Mutating a nanobody against the toxin RelE

Target, the addiction module toxin RelE: MRVEYDPDFLKQLKKLDVRIRNRFKKVIIIFSKDPNNSVLNNHKLKDEWVGYRSIDVTNDYRAIYEEVKVGNETFAYFSAFGTHEELYSSIN

Starting nanobody (VHH): QVQLQESGGGLVQAGGSLRLSCAASGNPYSIRTMGWYRQAPGKEREFVAAINIDGDTSYADSVKGRFTISRDNAKNTVYLQMNSLKPEDTAVYYCASKAGLYWGQGTQVTVSS

Predicted starting complex, target first:
């Protein structure tokens, strides 16, 4: 799976503790080889998050991506990174 | 950088219809997930509708059967058809990407009784 990153995703990642950034580096290697690997807990999101998917980075941190198309090629576009509470609490 | 511009808002009588548009620019991808949210004065923003790259849709319960989200990928535009409007639909409507993380400037919808 080819991956792309939103600039805001990269800004969020750069501000985090080095342990979380290092864990994401490991997770994204696994994802790129097999996005269905069970350690990722890769799943579709529901309701207002329809069209998005979540993968686990740590016990609490998640990376959110959507599939996007350019011609016939589909990419994983990572757009949000945060704790479960930061991402899924009330809208805003 | 993605830019979202809503249009089509206005004043309408209860029972009437409006069609909102959202033009997206700066998006390098031809197809992506888009959505609509709304915020009434003194209330939190609430989800209205979303459409993904496969055309699957999701709606808030309060608008099901009255509102329809659709898209025109050639124009890079998303629509919200609002029928059977009620005064409680009065709000600023925002087009959004990344499940509400990027927002347009909003368009006002006012439904008079």
């Amino acid at each position: 799976m080819r991956v792309e990153y939103d600039p805001d995703f990269l800004k969020q990642l750069k501000k985090l503790d080095v342990r979380i950034r290092n864990r994401f580096k490991k997770v994204i290697i696994i994802f790129s080889k097999d996005p269905n690997n069970s350690v990722l807990n890769n799943h579709k999101l529901k309701d207002e998050w329809v069209g998005y998917r979540s993968i686990d980075v740590t016990n609490d941190y998640r990376a959110i991506y959507e599939e996007v198309k350019v011609g016939n090629e589909t990419f994983a576009y990572f757009s949000a990174f945060g704790t479960h509470e930061e991402l899924y609490s009330s809208i805003n | 950088q993605v830019q979202l511009q809503e249009s089509g808002g206005g004043l309408v009588q209860a029972g009437g219809s409006l069609r909102l548009s959202c033009a997206a620019s700066g998006n390098p991808y031809s197809i992506r997930t888009m959505g609509w949210y709304r915020q009434a004065p003194g209330k939190e923003r609430e989800f209205v509708a979303a459409i993904n790259i496969d055309g699957d849709t999701s709606y808030a319960d309060s608008v099901k059967g009255r509102f329809t989200i659709s898209r025109d990928n050639a124009k890079n535009t998303v629509y919200l058809q609002m029928n059977s409007l009620k005064p409680e639909d009065t709000a600023v409507y925002y087009c959004a990407s990344k499940a509400g993380l990027y927002w347009g400037q909003g368009t006002q919808v006012t439904v008079s009784s």

The site on RelE combined an acidic patch (D6, D8), a strand surface (Y52, E66, V68, Y77, S79), the loop from K46 to G51, and the C-terminal stretch around I91. The nanobody met it with all three CDRs and several framework residues. Numbering runs sequentially along each chain and follows no antibody scheme. All structures and binding outcomes here were computed, and none came from an assay. Each trial was compared with the parent, meaning the best design up to that point, and mutations always refer to the nanobody.

Trial 1. Y29->D replaced a CDR1 tyrosine that rested against RelE's V68 and Y77. It was predicted to diminish binding sharply, and no reliable pose emerged. Aspartate probably left that hydrophobic patch uncovered while bringing negative charge to an already acidic site.

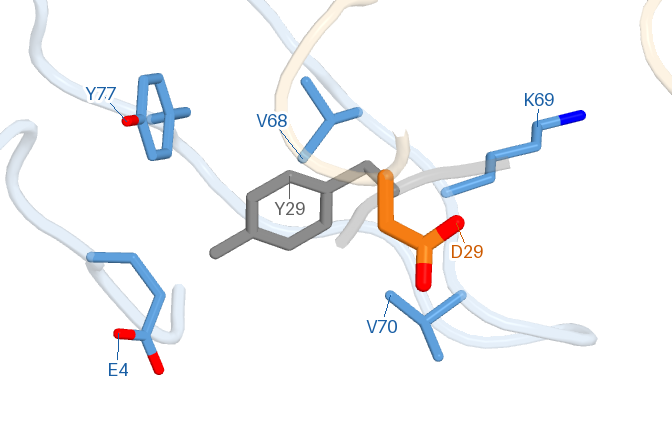
Y29->D overlaid on the parent's pose near RelE's V68 and Y77, with the old side chain gray, the new one orange and target residues blue. Throughout, dashed lines are the polar contacts of just the one model drawn; some don't hold up in repeat predictions, and the text doesn't count them.

Trial 2. Y29->W/K98->I/Y102->N changed the same tyrosine and two CDR3 residues. K98 had formed a salt bridge with RelE's D6 and hydrogen bonds with Y52 and S79, while Y102 had hydrogen-bonded to D6 and D8. The variant was a poorer predicted binder, with an uncertain placement. Lost polar contacts or tryptophan's bulk could have been responsible, but the effects could not be separated.

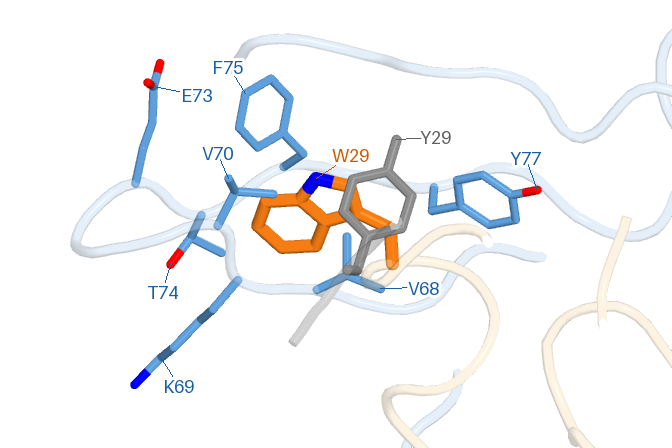
Y29->W overlaid on the parent's pose, beside RelE's V68, F75 and Y77.

Trial 3. S58->D/K98->G/A99->P altered K98 and two residues facing the target loop. S58, in CDR2, had touched RelE's D47 and V50 and hydrogen-bonded to the D47 backbone, and A99 had leaned on W49. Together the mutations were predicted to impair binding, and the pose was unresolved. Glycine next to proline may have reshaped CDR3, besides removing the lysine's contacts.

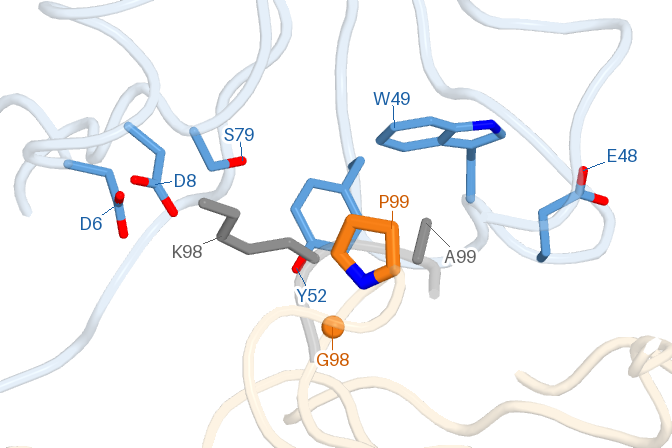
A99->P and K98->G near RelE's D6, W49, Y52 and S79.

Trial 4. K98->G on its own removed the side chain that reached RelE's D6 and lay against S79. This too was predicted to diminish binding and gave no trustworthy pose. Position 98 apparently needed a side chain, for contact or to steady the loop, and its loss may have been enough to explain trial 3.

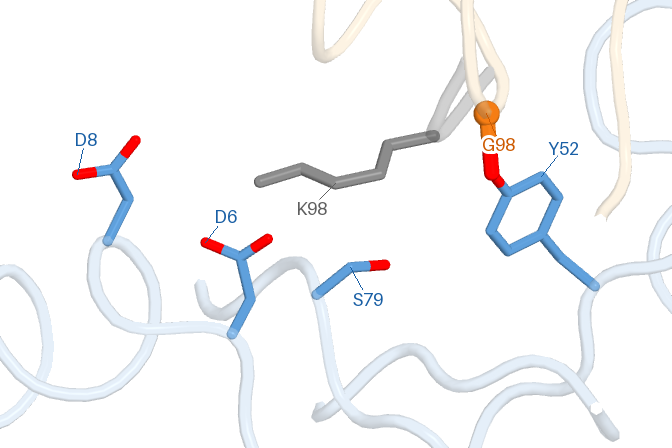
K98->G with RelE's D6, D8, Y52 and S79.

Trial 5. Y29->H/R32->E/S58->Y took on the tyrosine over RelE's V68 and Y77, the serine beside D47, and a CDR1 arginine that formed a salt bridge with E66. The result was a poorer predicted binder that could not be placed with confidence. A glutamate facing E66 was a plausible cause, though it was not tested alone.

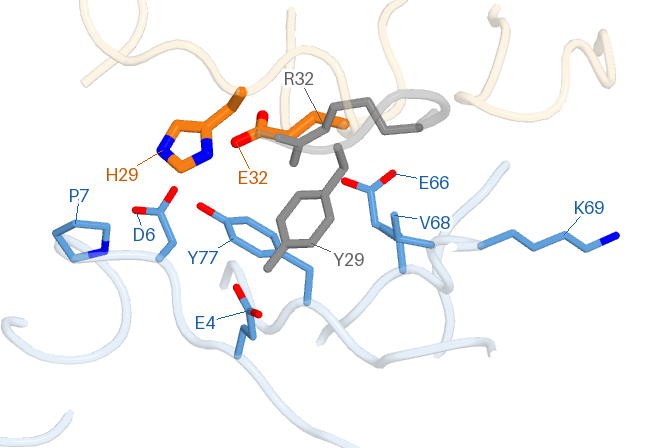
R32->E and Y29->H near RelE's E66, V68 and Y77.

Trial 6. R32->I exchanged the partner of RelE's E66 for a branched hydrophobic residue. It was predicted to impair binding, again without a dependable pose. Isoleucine offers neither arginine's reach nor its charge, which suggested that the salt bridge mattered.

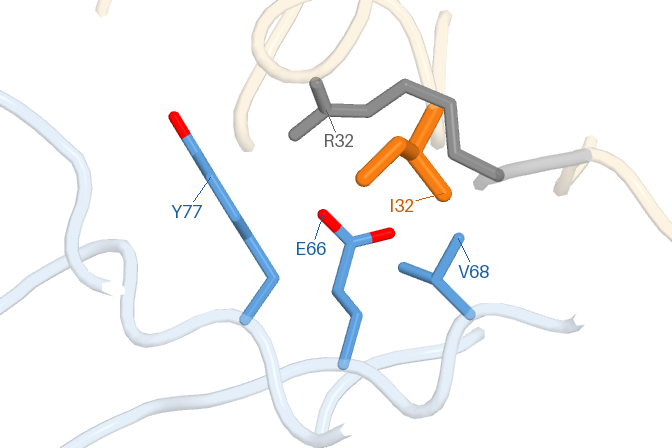
R32->I beside RelE's E66, V68 and Y77.

Trial 7. S30->K/T33->N/S58->T changed S30, which had no stable contact, T33, which sat against RelE's Y52, and S58 at the D47 loop. Predicted binding was essentially unchanged, so the parent stayed. K30 formed salt bridges with D6 and D8, N33 added a hydrogen bond to E66, and T58 kept the serine's contacts. The nanobody's Y37 lost touch with RelE's I91, and the additions brought no net benefit.

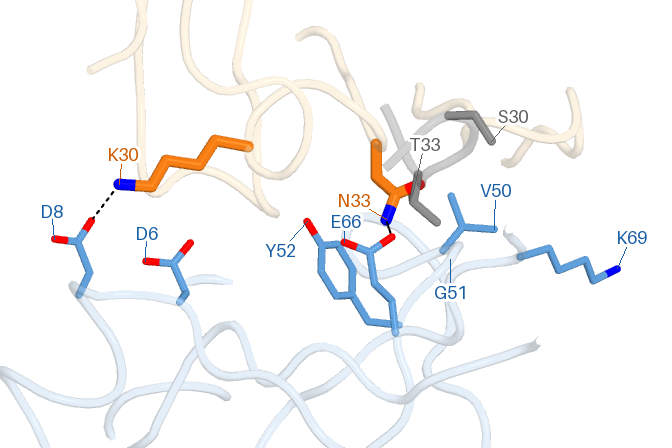
T33->N and S30->K with RelE's D6, D8, Y52 and E66.

Trial 8. Y29->L/R32->L/Y102->K replaced the residues contacting RelE's V68 and Y77, its E66, and its D6 and D8, respectively. The combination was predicted to diminish binding, and its pose was unclear. Losing R32 could have sufficed, as in trial 6, so little could be concluded about the other two.

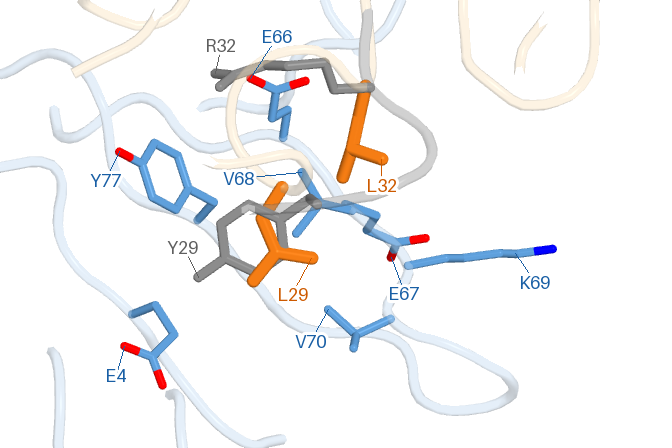
Y29->L and R32->L overlaid on the parent's pose, near RelE's E66, V68 and Y77.

Trial 9. S97->N/L101->P/Y102->S was confined to CDR3. S97 had no lasting contact, L101 only grazed RelE's W49, S79 and A80, and Y102 bonded to D6 and D8. The variant was about as good a predicted binder as the parent and was not kept. The pose shifted, and N97 hydrogen-bonded to RelE's Y52 and E66. Positions 101 and 102 made no regular contact, and K98 lost its salt bridge, so gains and losses may have cancelled.

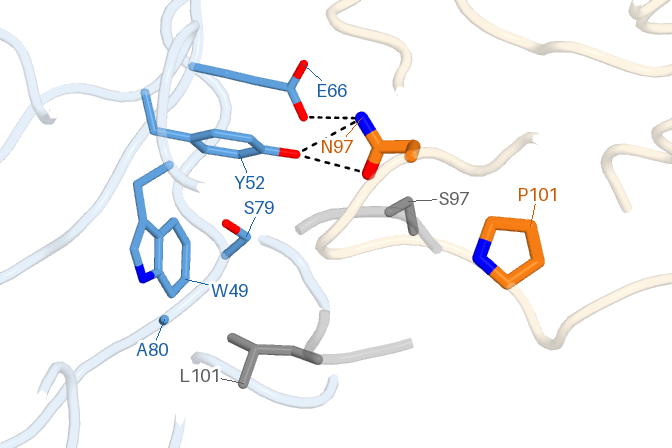
S97->N and L101->P with RelE's W49, Y52, E66 and S79.

Trial 10. L101->T alone replaced the leucine that brushed RelE's W49, S79 and A80. It was predicted to improve binding and became the parent. The contacts did not explain this, since T101 made no persistent ones and the nanobody's Y37 lost its contact with I91. A smaller, more polar residue may simply have suited this part of CDR3.

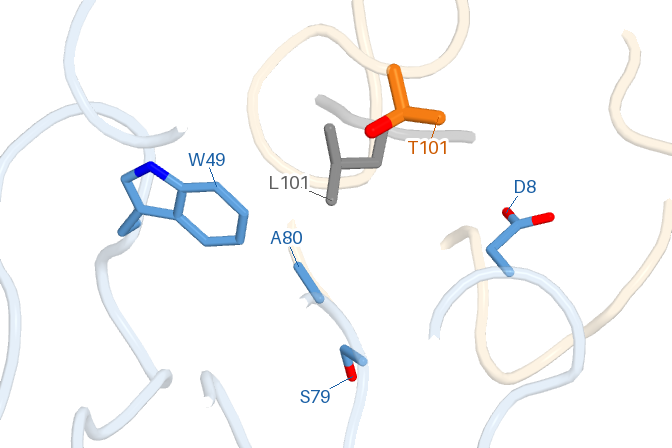
L101->T near RelE's W49, S79 and A80.

Trial 11. G100->R put a long, charged side chain at a CDR3 position that had no consistent contact. The mutation was predicted to boost binding and was carried forward with T101. R100 formed a salt bridge with RelE's E48, lay against Y88 and I91, and hydrogen-bonded to the backbone of L87, Y88 and S89. The framework joined in, with E44 bonding to RelE's S90 and R45 pairing backbones with I91. Arginine likely fitted because the end of a helix presents free carbonyls, here with an acidic side chain nearby.

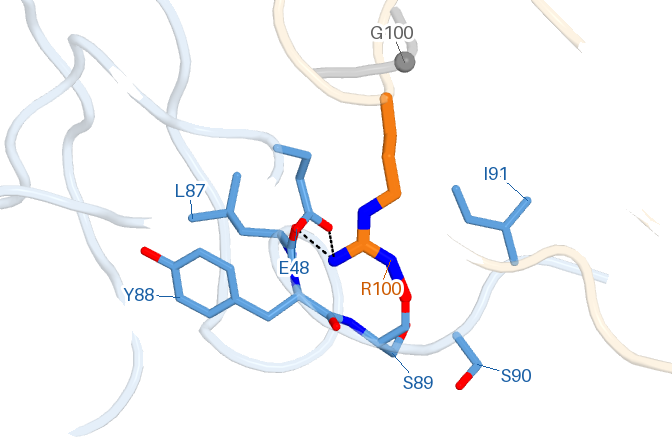
G100->R among RelE's E48, L87, Y88, S89 and I91.

Trial 12. S30->G removed a CDR1 side chain that only skimmed RelE's D6. The variant was a much poorer predicted binder. G30 made no stable contact, and the interface rearranged. Y29 picked up RelE's E4 and V70, but S58 lost a hydrogen bond to D47, and K98 lost its links to D8 and the S79 backbone. Since serine had touched so little, added flexibility in CDR1 seemed the likelier cause.

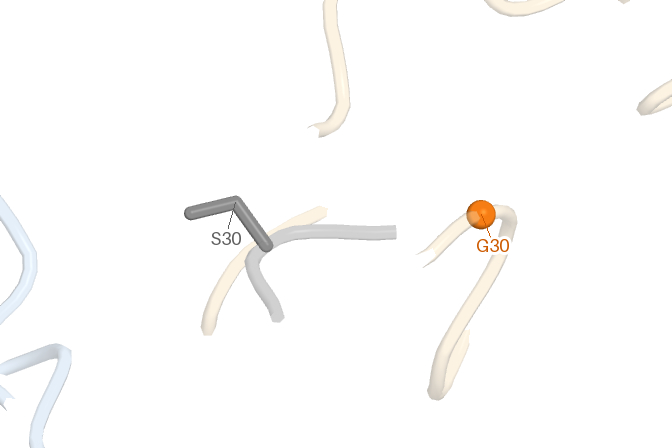
S30->G, with the old binder overlaid on the new pose and no target residue near enough to draw.

Trial 13. S30->R lengthened the same serine at the edge of RelE's D6. Predicted binding hardly moved, and the parent was retained. R30 formed salt bridges with D6 and D8, as lysine had in trial 7. These may have added little because they were exposed to water, or because K98 already engaged both aspartates.

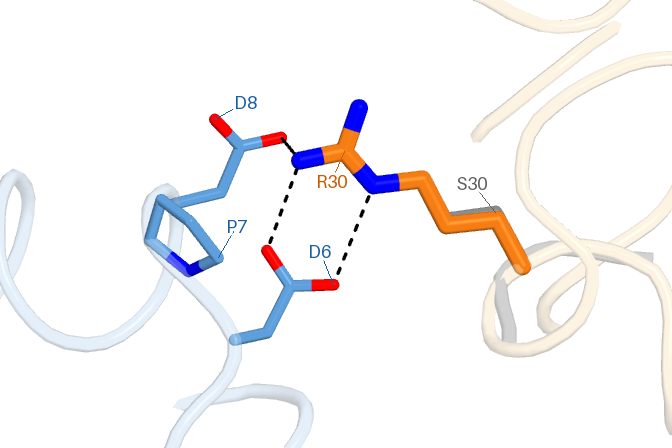
S30->R beside RelE's D6, P7 and D8.

Trial 14. S30->R/S58->D/K98->Q paired that mutation with two others. S58 had hydrogen-bonded to RelE's D47, and K98 had bridged D6 and D8 while contacting S79. The set was predicted to improve binding, and all three entered the parent. R30 took over the aspartates, and Q98 settled against Y52 and S79. D58 touched K46, D47 and V50 and kept the bond to the D47 backbone, despite the like charge nearby. Perhaps R30 freed position 98 for a neutral residue, or K46 accommodated D58. As R30 alone had been neutral, the gain seemed to need at least one of the other two.

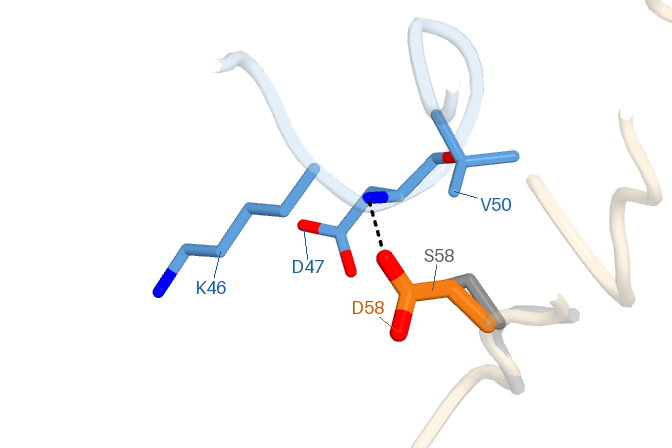
S58->D with RelE's K46, D47 and V50.

Trial 15. Y29->V shrank the residue that by then covered RelE's V68, F75 and Y77. It was predicted to impair binding. Valine reached only Y77, and the nanobody's T33 lost its hold on V50. Hydrophobicity alone was apparently insufficient without the ring's breadth.

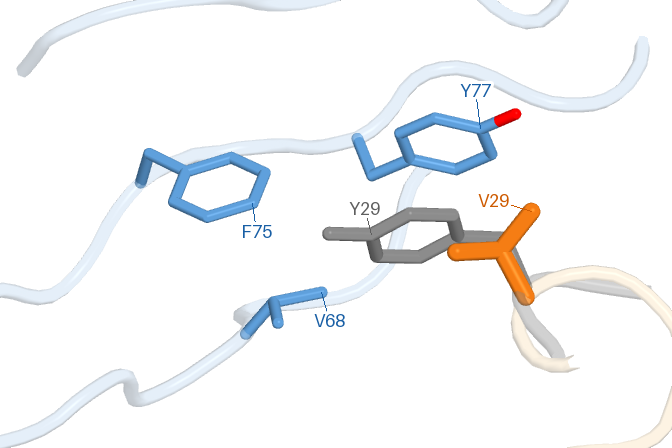
Y29->V facing RelE's V68, F75 and Y77.

Trial 16. N52->S/Q98->K/R100->G shortened a CDR2 residue touching RelE's G51 and reverted two in CDR3. Q98 had rested on Y52 and S79, and R100 had linked E48 with the C-terminal stretch. Binding was predicted to stay roughly level, and the parent stood. S52 made only glancing contact, K98 bonded to the S79 backbone, and G100 had no steady partner. Framework contacts with RelE's E48 and S90 also disappeared. The contacts did not explain why this cost so little, and the result suggested that R100's value depended on its context.

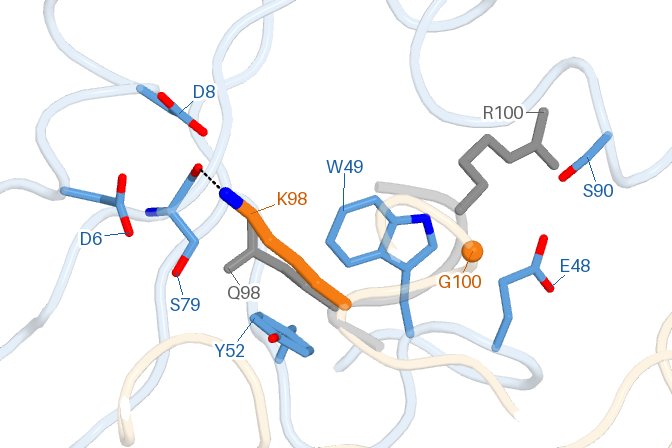
Q98->K and R100->G near RelE's E48, Y52, S79 and S90.

Trial 17. A99->Y enlarged the alanine tucked against RelE's E48 and W49. It was predicted to diminish binding severely. Tyrosine kept both contacts and added packing and a hydrogen bond at L87. However, the nanobody's E44 and R45 lost their hydrogen bonds to S90 and I91, and T33 no longer packed against V50. The ring probably crowded the interface and displaced its neighbours.

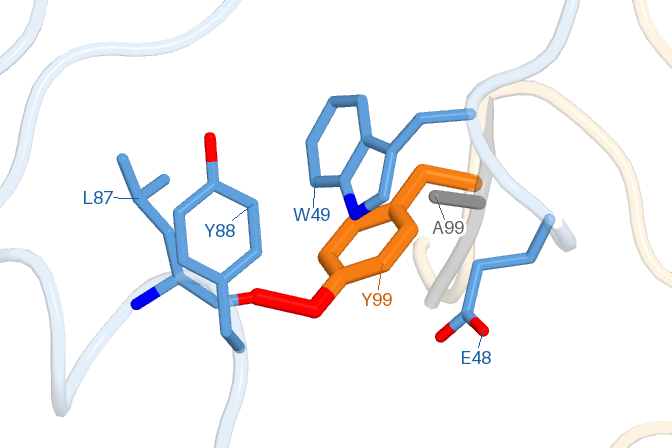
A99->Y among RelE's E48, W49, L87 and Y88.

The best design came from trial 14 and carried S30->R/S58->D/K98->Q/G100->R/L101->T. It was a far better predicted binder than the start, with a confidently modelled interface.

Final nanobody: QVQLQESGGGLVQAGGSLRLSCAASGNPYRIRTMGWYRQAPGKEREFVAAINIDGDTDYADSVKGRFTISRDNAKNTVYLQMNSLKPEDTAVYYCASQARTYWGQGTQVTVSS

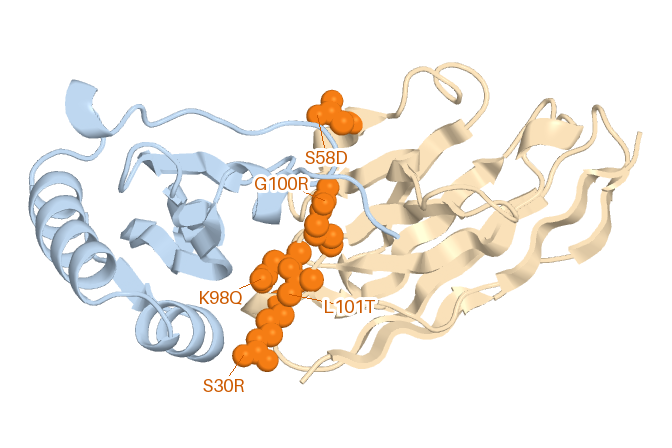
The final complex, with RelE pale blue, the nanobody pale orange and the side chains that differ from the start as orange spheres.

For this target, the predictions favored tyrosine at nanobody position 29 to cover RelE's V68, F75 and Y77, arginine at 32 to pair with E66, and a small residue at 99 against E48 and W49. They favored a positive charge facing D6 and D8, supplied from 98 or 30, with no clear reward for having both. Position 98 suited a long polar side chain beside S79, and aspartate at 58 was accepted as part of a combination. Threonine was preferred to leucine at 101. Arginine at 100 helped when added alone, tying E48 to the C-terminal stretch where framework residues 44, 45 and 103 also made contact, though it was not indispensable. The predictions argued against glycine at 30 or 98, a small or acidic residue at 29, losing the charge at 32, and a bulky ring at 99.